The target is a Dopa 4,5-dioxygenase from Dikarya.

Target sequence: MADPSLYTYPSPLQGYENLEPLPNEFSDDGKSFANPPSKTKSESYNTFVSPITNDRRGGFDIHIYYLQTDNDETKFAHALWERIRREFPELRIYRVWDKPIGPHPLAMFEVNVFTPEQFGAFIPWLVINRGPLSALIHPNTDEPERDHTQRATWMGQPLPLTLKMFKKRQ

Starting minibinder: GIDDLFAVFSSGAPAEELIAALDEINVIGDDYSDIMPERLKRALAYVERRLAEGPDAEEAEKLQEAKDEIEYLLGIFER

A model of the two together, with the target as the first chain:
């Protein structure tokens, strides 16, 4: 039975309810909206913000899956794994698993990112270079089931995760 | 039960048997989540002792694989 509470969330405008609506002014291109200027940038540029814990594993895990029974996909996954290590030596990367482990239904390897800068560089690179492989991107918070469901982002085909291990933490 | 699987981590068995036990622990461990952190920490200490004893390169590689699997499972069950 699906837990519908995983798919409820507060309004994005929580805390802003009493402010005047922003003006509907266009930029010089006549199509995009002009935003009121701010003297400071969002803190989200500097660090992953709450509820992301940014602990030992960093702010986001990226899992890159491959069909371990397919020789061409296996070769591609190992080549991608090496290429990520060459391109992004500062990112934490783990062994290529040749079997399902934990919640993962296929073989995979994992990369951790620790800053918005790393995320902003790695994710677009992965979009372009991942070939046929699916990837899961999820934050690390105190709500692991929600992190792997409502908060999950998939590149390519989503895969069914085993979630039972996360339910026992409530 | 699951303690039969963990028993190999005191037996002197080859690293391949430790990995086989961990694979089965990975399949059934969700049903024993209350004891998994303590059992995995004992298994980790055992594998670390085996690595410190200076096994040959092939055995050391397999012991490192076992260590990596134990640490991954700890990360899941300690969250």
């Amino acid at each position: 039975m699906a837990d519908p509470s995983l798919y409820t969330y507060p309004s994005p405008l929580q805390g802003y309810e009493n402010l005047e609506p922003l003006p509907n002014e266009f930029s010089d291109d006549g199509k995009s909206f002009a935003n009121p200027p701010s003297k400071t940038k969002s803190e989200s540029y500097n660090t992953f913000v709450s509820p992301i814990t940014n602990d030992r594993r960093g702010g986001f895990d990226i899992h890159i899956y491959y069909l371990q029974t397919d020789n061409d996909e296996t070769k591609f996954a190992h080549a991608l794994w090496e290429r990520i290590r060459r391109e992004f030596p500062e990112l934490r990367i783990y062994r290529v698993w040749d079997k399902p482990i934990g919640p993962h239904p296929l073989a995979m390897f994992e990369v951790n990112v620790f800053t918005p800068e790393q995320f902003g560089a790695f994710i677009p690179w992965l979009v372009i270079n991942r070939g046929p492989l699916s990837a899961l991107i999820h934050p690390n918070t105190d709500e692991p089931e929600r992190d792997h469901t409502q908060r999950a982002t998939w590149m390519g085909q989503p895969l069914p995760l085993t979630l039972k291990m996360f339910k026992k933490r409530q | 039960g699951i303690d039969d699987l963990f028993a190999v981590f005191s037996s002197g068995a080859p690293a391949e048997e430790l990995i086989a036990a961990l694979d089965e622990i990975n399949v059934i461990g969700d049903d024993y989540s209350d004891i998994m952190p303590e059992r995995l920490k004992r298994a980790l200490a055992y594998v670390e002792r085996r690595l410190a004893e200076g096994p040959d390169a092939e055995e050391a590689e397999k012991l490192q694989e076992a260590k990596d699997e134990i640490e991954y499972l700890l990360g899941i069950f300690e969250r």

All structures and outcomes here are computed rather than measured, and real binding may differ.

Problem. Binder Asn26 rests on target Ile101 and hydrogen-bonds to the Gly102 backbone, while binder Asp68 forms a salt bridge with target Arg95. What does N26M/D68H do?

Solution. Predicted affinity is far lower, so the starting design remains the incumbent, the best so far. The variant cannot be placed reliably on the target. Methionine lacks the hydrogen-bonding amide and histidine the negative charge, so either substitution could be responsible.

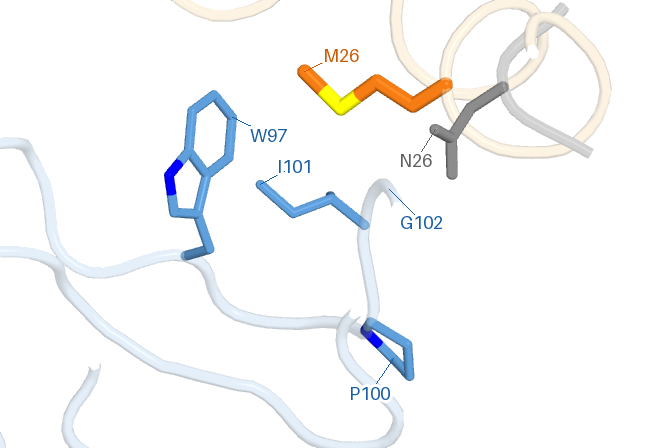
N26M near target Trp97, Ile101 and Gly102, with the old side chain gray, the new one orange and target residues blue. In every panel, a dashed line is a polar contact in that particular model; some don't hold up in repeat predictions, and the text doesn't count them.

Problem. Ile76, on the binder's third helix, lies against target Met165. How does I76Y fare?

Solution. It is predicted to weaken binding greatly, leaving no dependable bound arrangement. Tyrosine may be too bulky for a spot that suits a compact hydrophobic side chain.

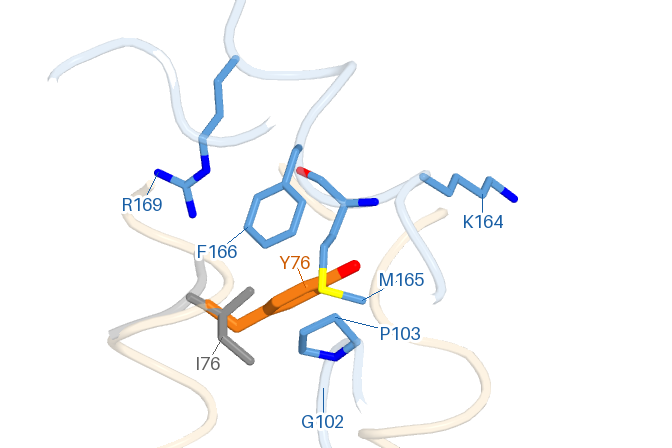
I76Y overlaid on the incumbent's pose, near target Pro103, Met165 and Phe166.

Problem. Binder Asn26 bonds to the target's Gly102 backbone, and binder Glu65 leans on target Arg95. What follows from N26L/E65D?

Solution. Predicted affinity decreases, and the binder's placement is uncertain. Leucine's side chain cannot hydrogen-bond and aspartate has less reach, but their effects cannot be separated.

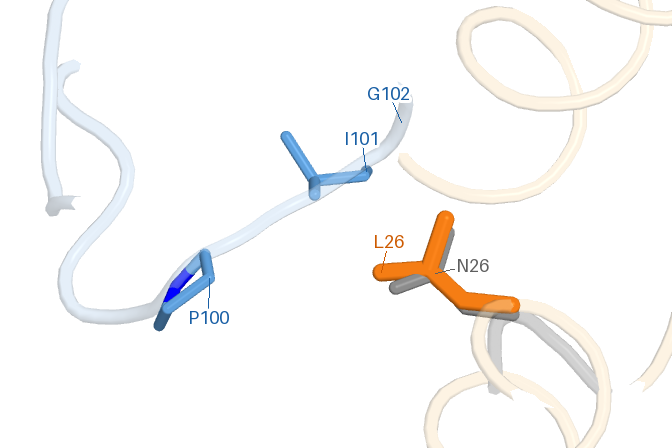
N26L overlaid on the incumbent's pose, near target Pro100, Ile101 and Gly102.

Problem. On the binder's second helix, Asp30 touches target Lys164 and Met165, and Asp31 pairs with that lysine's charge. With binder Ile76 also meeting Met165, what does D30H/D31F/I76Y do?

Solution. The variant is expected to be a weaker binder, and its contacts are unresolved. Losing the salt bridge may contribute, though nothing explains why the setback is smaller than with I76Y alone.

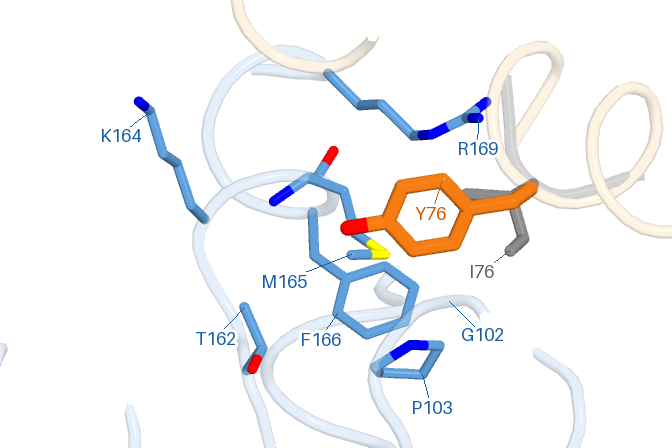
I76Y overlaid on the incumbent's pose, near target Lys164, Met165 and Arg169.

Problem. Binder Ile76 touches target Met165, binder Phe77 has no lasting contact, and the binder's terminal Arg79 pairs with target Asp61 while close to positively charged Arg57. What about I76R/F77L/R79H?

Solution. Together they are predicted to destabilize the complex. No trustworthy pose emerges; a charge at the hydrophobic position 76 is one possible cause.

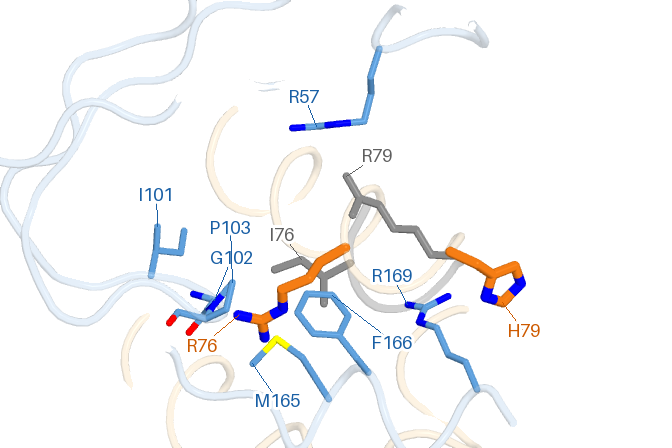
R79H and I76R overlaid on the incumbent's pose, near target Arg57 and Met165.

Problem. Binder Glu65 touches target Arg95, and binder Arg79 sits by target Asp61 and Arg57. What happens with E65Y/R79W?

Solution. Predicted affinity increases, and this variant becomes the incumbent. Tyr65 lies against target Arg95, Trp97 and Lys99 and hydrogen-bonds to Asp98, while Trp79 reaches target Asp142, Pro144 and Lys168. Broader aromatic packing probably helps, though neither substitution is tested alone.

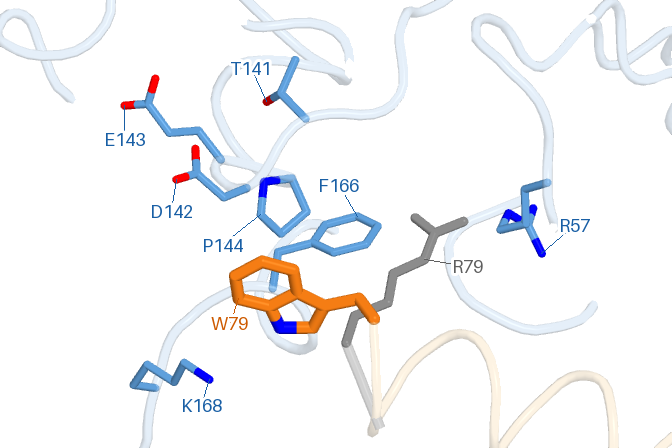
R79W with target Arg57, Asp142, Pro144 and Lys168.

Problem. Binder Ile76 still meets target Met165, and Trp79 rests on target Asp142, Pro144 and Lys168. How does I76Y/W79R compare?

Solution. It is expected to be a much weaker binder, with no reliable placement. The earlier result for I76Y alone makes the tyrosine the likelier cause.

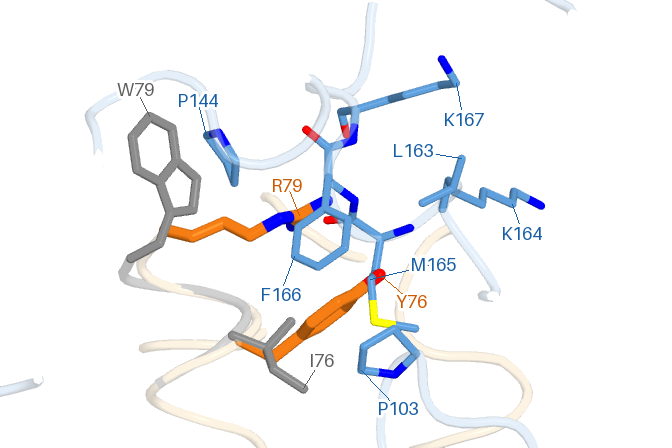
W79R and I76Y overlaid on the incumbent's pose, near target Pro144 and Met165.

Problem. Phe77, on the binder's third helix, makes no consistent target contact. What does F77Y do?

Solution. It is predicted to strengthen binding and is carried forward. Tyr77 settles against target Met165. The added hydroxyl may favor a ring orientation that covers the methionine while its polar tip stays in water.

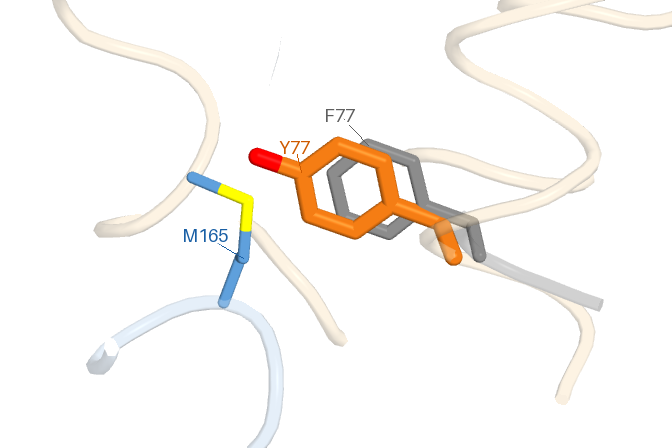
F77Y beside target Met165.

Problem. Ser33, on the binder's second helix, only grazes target Lys167 and Arg169. What is the effect of S33K?

Solution. Predicted affinity decreases sharply. Lys33 finds no steady partner. So small a contact change does not explain the drop, although repulsion from this positively charged stretch of the target is plausible.

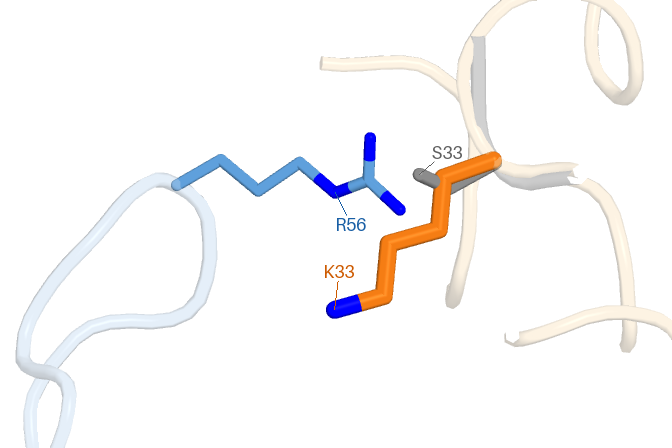
S33K near target Arg56, with the incumbent overlaid on the variant's pose.

Problem. Binder Asp31 forms a salt bridge with target Lys164, and binder Trp79 covers target Pro144 and Lys168. Where does D31Y/W79V lead?

Solution. The pair is predicted to destabilize the complex severely. Tyr31 merely brushes target Lys164 and Arg169, and Val79 keeps only Pro144. The lost charge pair and the reduced packing may both matter.

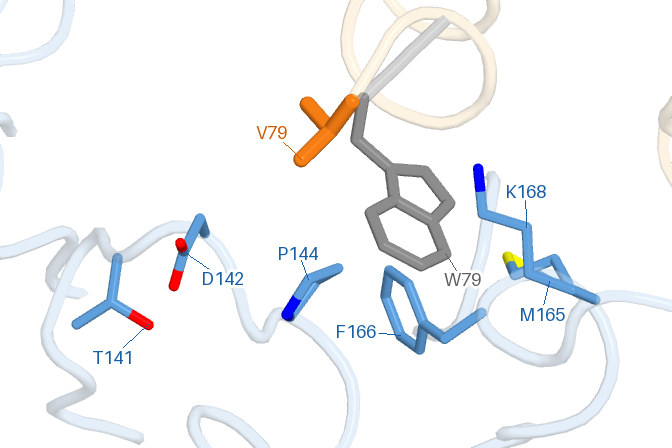
W79V with target Pro144 and Lys168.

Problem. Binder Asn26 sits on target Ile101 and bonds to the Gly102 backbone. What does N26T change?

Solution. Predicted affinity is much lower. Thr26 scarcely reaches Gly102, and binder Asp31 and Tyr77 lose their contacts with target Lys164 and Met165, respectively. Threonine is polar but shorter, suggesting that asparagine's reach to the backbone helps position the whole binder.

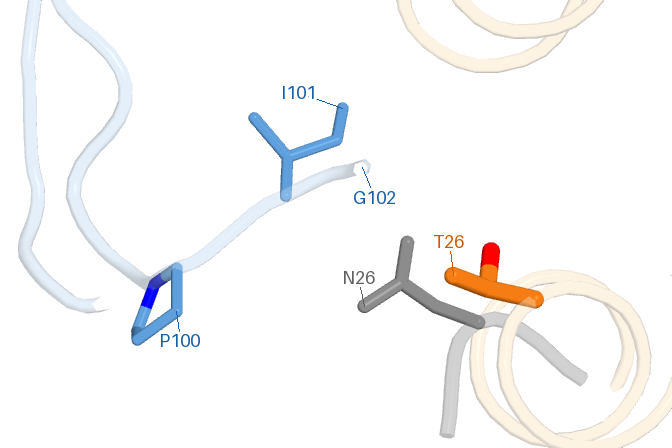
N26T with target Pro100, Ile101 and Gly102.

Problem. Binder Asp23 pairs with target Lys99, binder Tyr65 contacts target Arg95, Trp97, Asp98 and Lys99, and binder Gly75 skims target Arg57. How does D23E/Y65M/G75S fare?

Solution. It is predicted to weaken binding. Glu23 hardly meets Lys99, and Met65 retains only a faint contact with Arg95. New hydrogen bonds, from Ser75 to Arg57 and from binder Asn26 to the target's Pro100 backbone, apparently do not compensate.

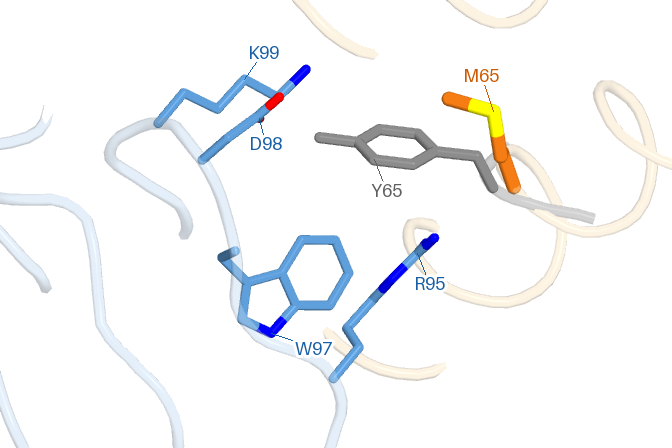
Y65M with target Arg95, Trp97, Asp98 and Lys99.

Problem. Binder Tyr72 nestles among target Trp97, Ile101, His104 and Met108, hydrogen-bonding to the histidine, and binder Tyr77 covers target Met165. What comes of Y72E/Y77L?

Solution. A far weaker binder is expected. Glu72 keeps Trp97 and Ile101 but approaches the like charge of target Glu110, and Leu77 only grazes Met165. Binder Asp30 leaves Met165 and takes over the Lys164 salt bridge from Asp31. An acid in a largely hydrophobic pocket is probably costly, though Leu77 may share the blame.

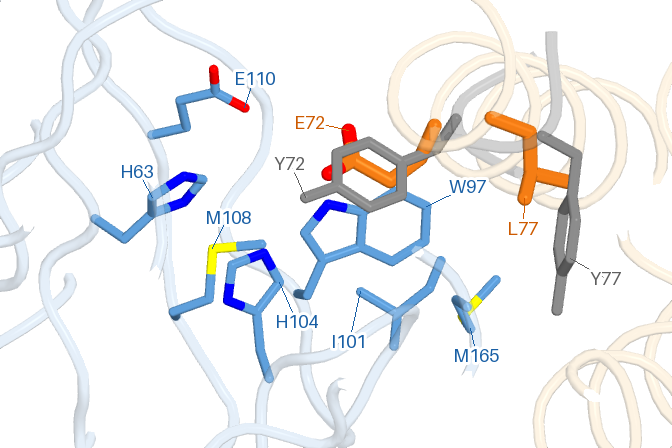
Y72E and Y77L with target Trp97, Ile101, His104, Glu110 and Met165.

Problem. Binder Asp23 and Asp68 form salt bridges with target Lys99 and Arg95, respectively, and Asp68 also touches target Trp97. What does D23N/D68K do?

Solution. Predicted affinity decreases steeply, and no credible pose remains. One acid is neutralized and the other reversed, which likely removes attraction to this basic patch and adds repulsion.

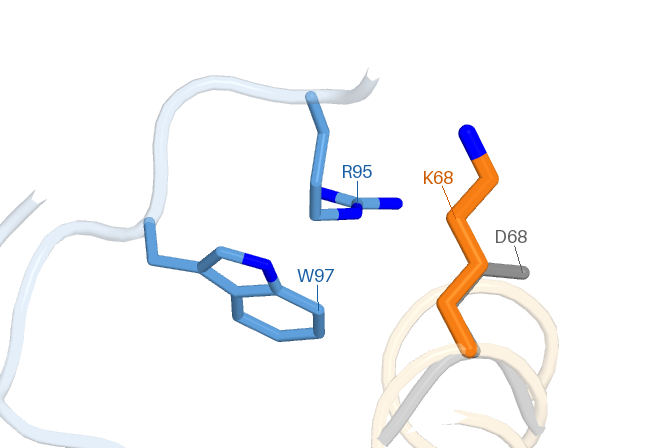
D68K overlaid on the incumbent's pose, near target Arg95 and Trp97.

Problem. Binder Asp23 lies against target Lys99 as well as balancing its charge. What about D23W?

Solution. This substitution is predicted to destabilize the complex greatly. The bound geometry is uncertain, but a large neutral ring seems a poor replacement for a short acid beside lysine.

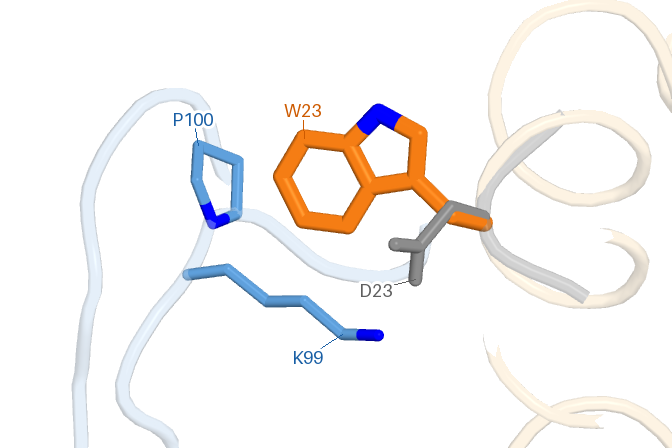
D23W overlaid on the incumbent's pose, near target Lys99 and Pro100.

Problem. Binder Asp30 touches target Lys164 and Met165, binder Tyr72 bonds to target His104 within its pocket, and binder Trp79 covers target Pro144 and Lys168. What follows from D30A/Y72F/W79R?

Solution. Predicted affinity is higher, making this the incumbent. Ala30 keeps both contacts. Phe72 gives up the hydrogen bond but fits against target Trp97, Ile101, Gly102, His104 and Met108. The restored Arg79 hydrogen-bonds to target Asn140, despite nearby Arg57. The ring at 72 seems to matter more than its hydroxyl, though no single substitution can claim the gain.

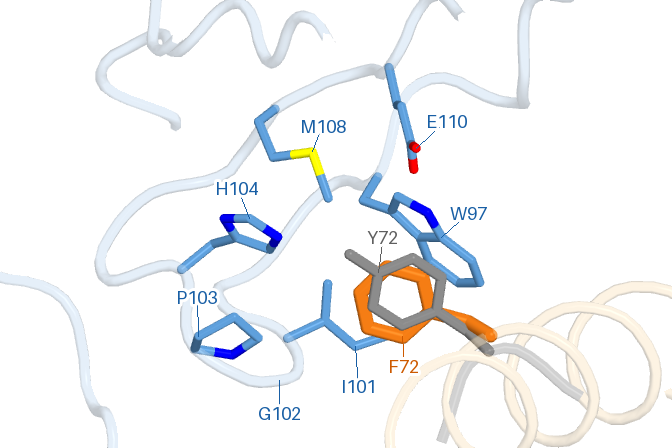
Y72F with target Trp97, Ile101, Gly102, His104 and Met108.

Problem. Binder Asp34 brushes target Arg169, and binder Ile76 rests on target Met165. How does D34W/I76P compare?

Solution. It is predicted to weaken binding substantially. Trp34 has no stable contact, and Pro76 only skims target Met165 and Phe166. Binder Tyr77 loses Met165, and a backbone hydrogen bond between binder Asp31 and target Arg169 disappears. Proline may distort the third helix's end, although its effect is not isolated.

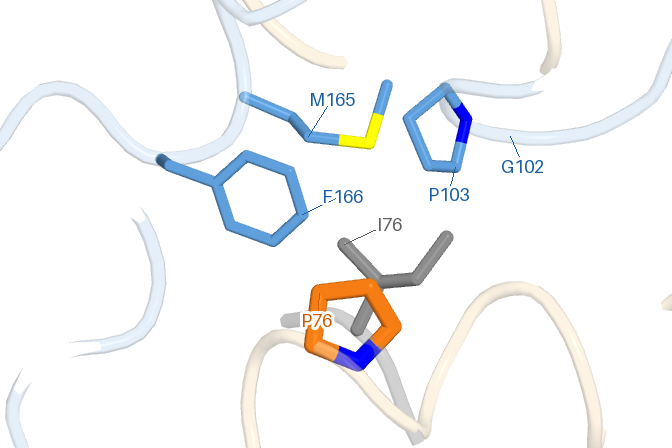
I76P with target Pro103, Met165 and Phe166.

Problem. Binder Ala30 lies against target Lys164 and Met165. What does A30Q do?

Solution. Predicted affinity is essentially unchanged, and the incumbent stays. Gln30 keeps both neighbors. Binder Ile76 and Arg79 gain contact with target Pro103 and Pro144, respectively, while Phe72 loses target His104 and Asp31 its backbone bond with target Arg169. These shifts may offset one another.

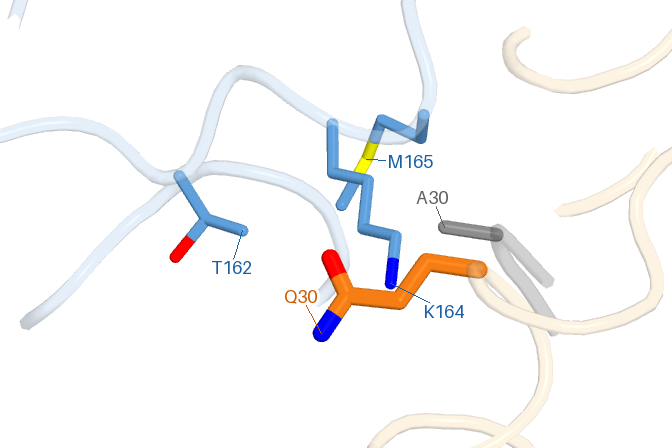
A30Q with target Thr162, Lys164 and Met165.

The best design overall carries D30A/E65Y/Y72F/F77Y. Its interface is modelled with confidence, and its predicted affinity is far higher than the starting design's.

Final sequence: GIDDLFAVFSSGAPAEELIAALDEINVIGADYSDIMPERLKRALAYVERRLAEGPDAEEAEKLQYAKDEIEFLLGIYER

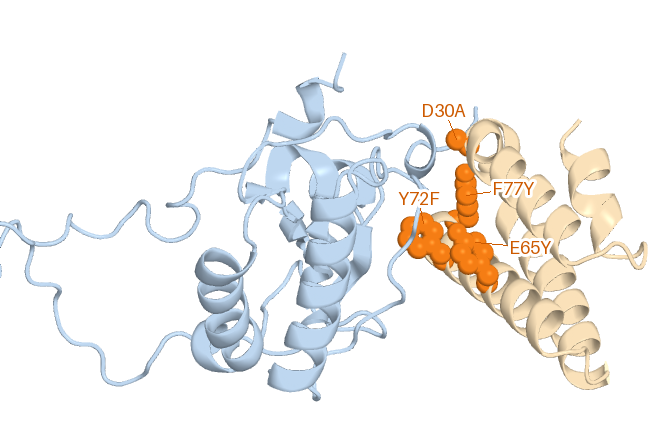
The final complex, with the target pale blue, the binder pale orange and side chains that differ from the start as orange spheres.

What, then, does this target want? Along the binder's third helix, the predictions favor aromatic and hydrophobic packing: tyrosine at 65 against target Arg95, Trp97 and Lys99, phenylalanine at 72 in the pocket around target Trp97 and Ile101, and isoleucine at 76 with tyrosine at 77 on target Met165. They also favor asparagine at 26 for the target's Gly102 backbone, and aspartates at 23, 31 and 68 facing target Lys99, Lys164 and Arg95, respectively. Binder Glu69 pairs with Lys99 too, but is never varied.

Binder positions 30 and 79 appear more tolerant. The predictions disfavor tryptophan at 23, threonine at 26, lysine at 33 and tyrosine at 76. Less directly, combined substitutions argue against removing the acids at 31 and 68, placing an acid at 72, or putting arginine or proline at 76.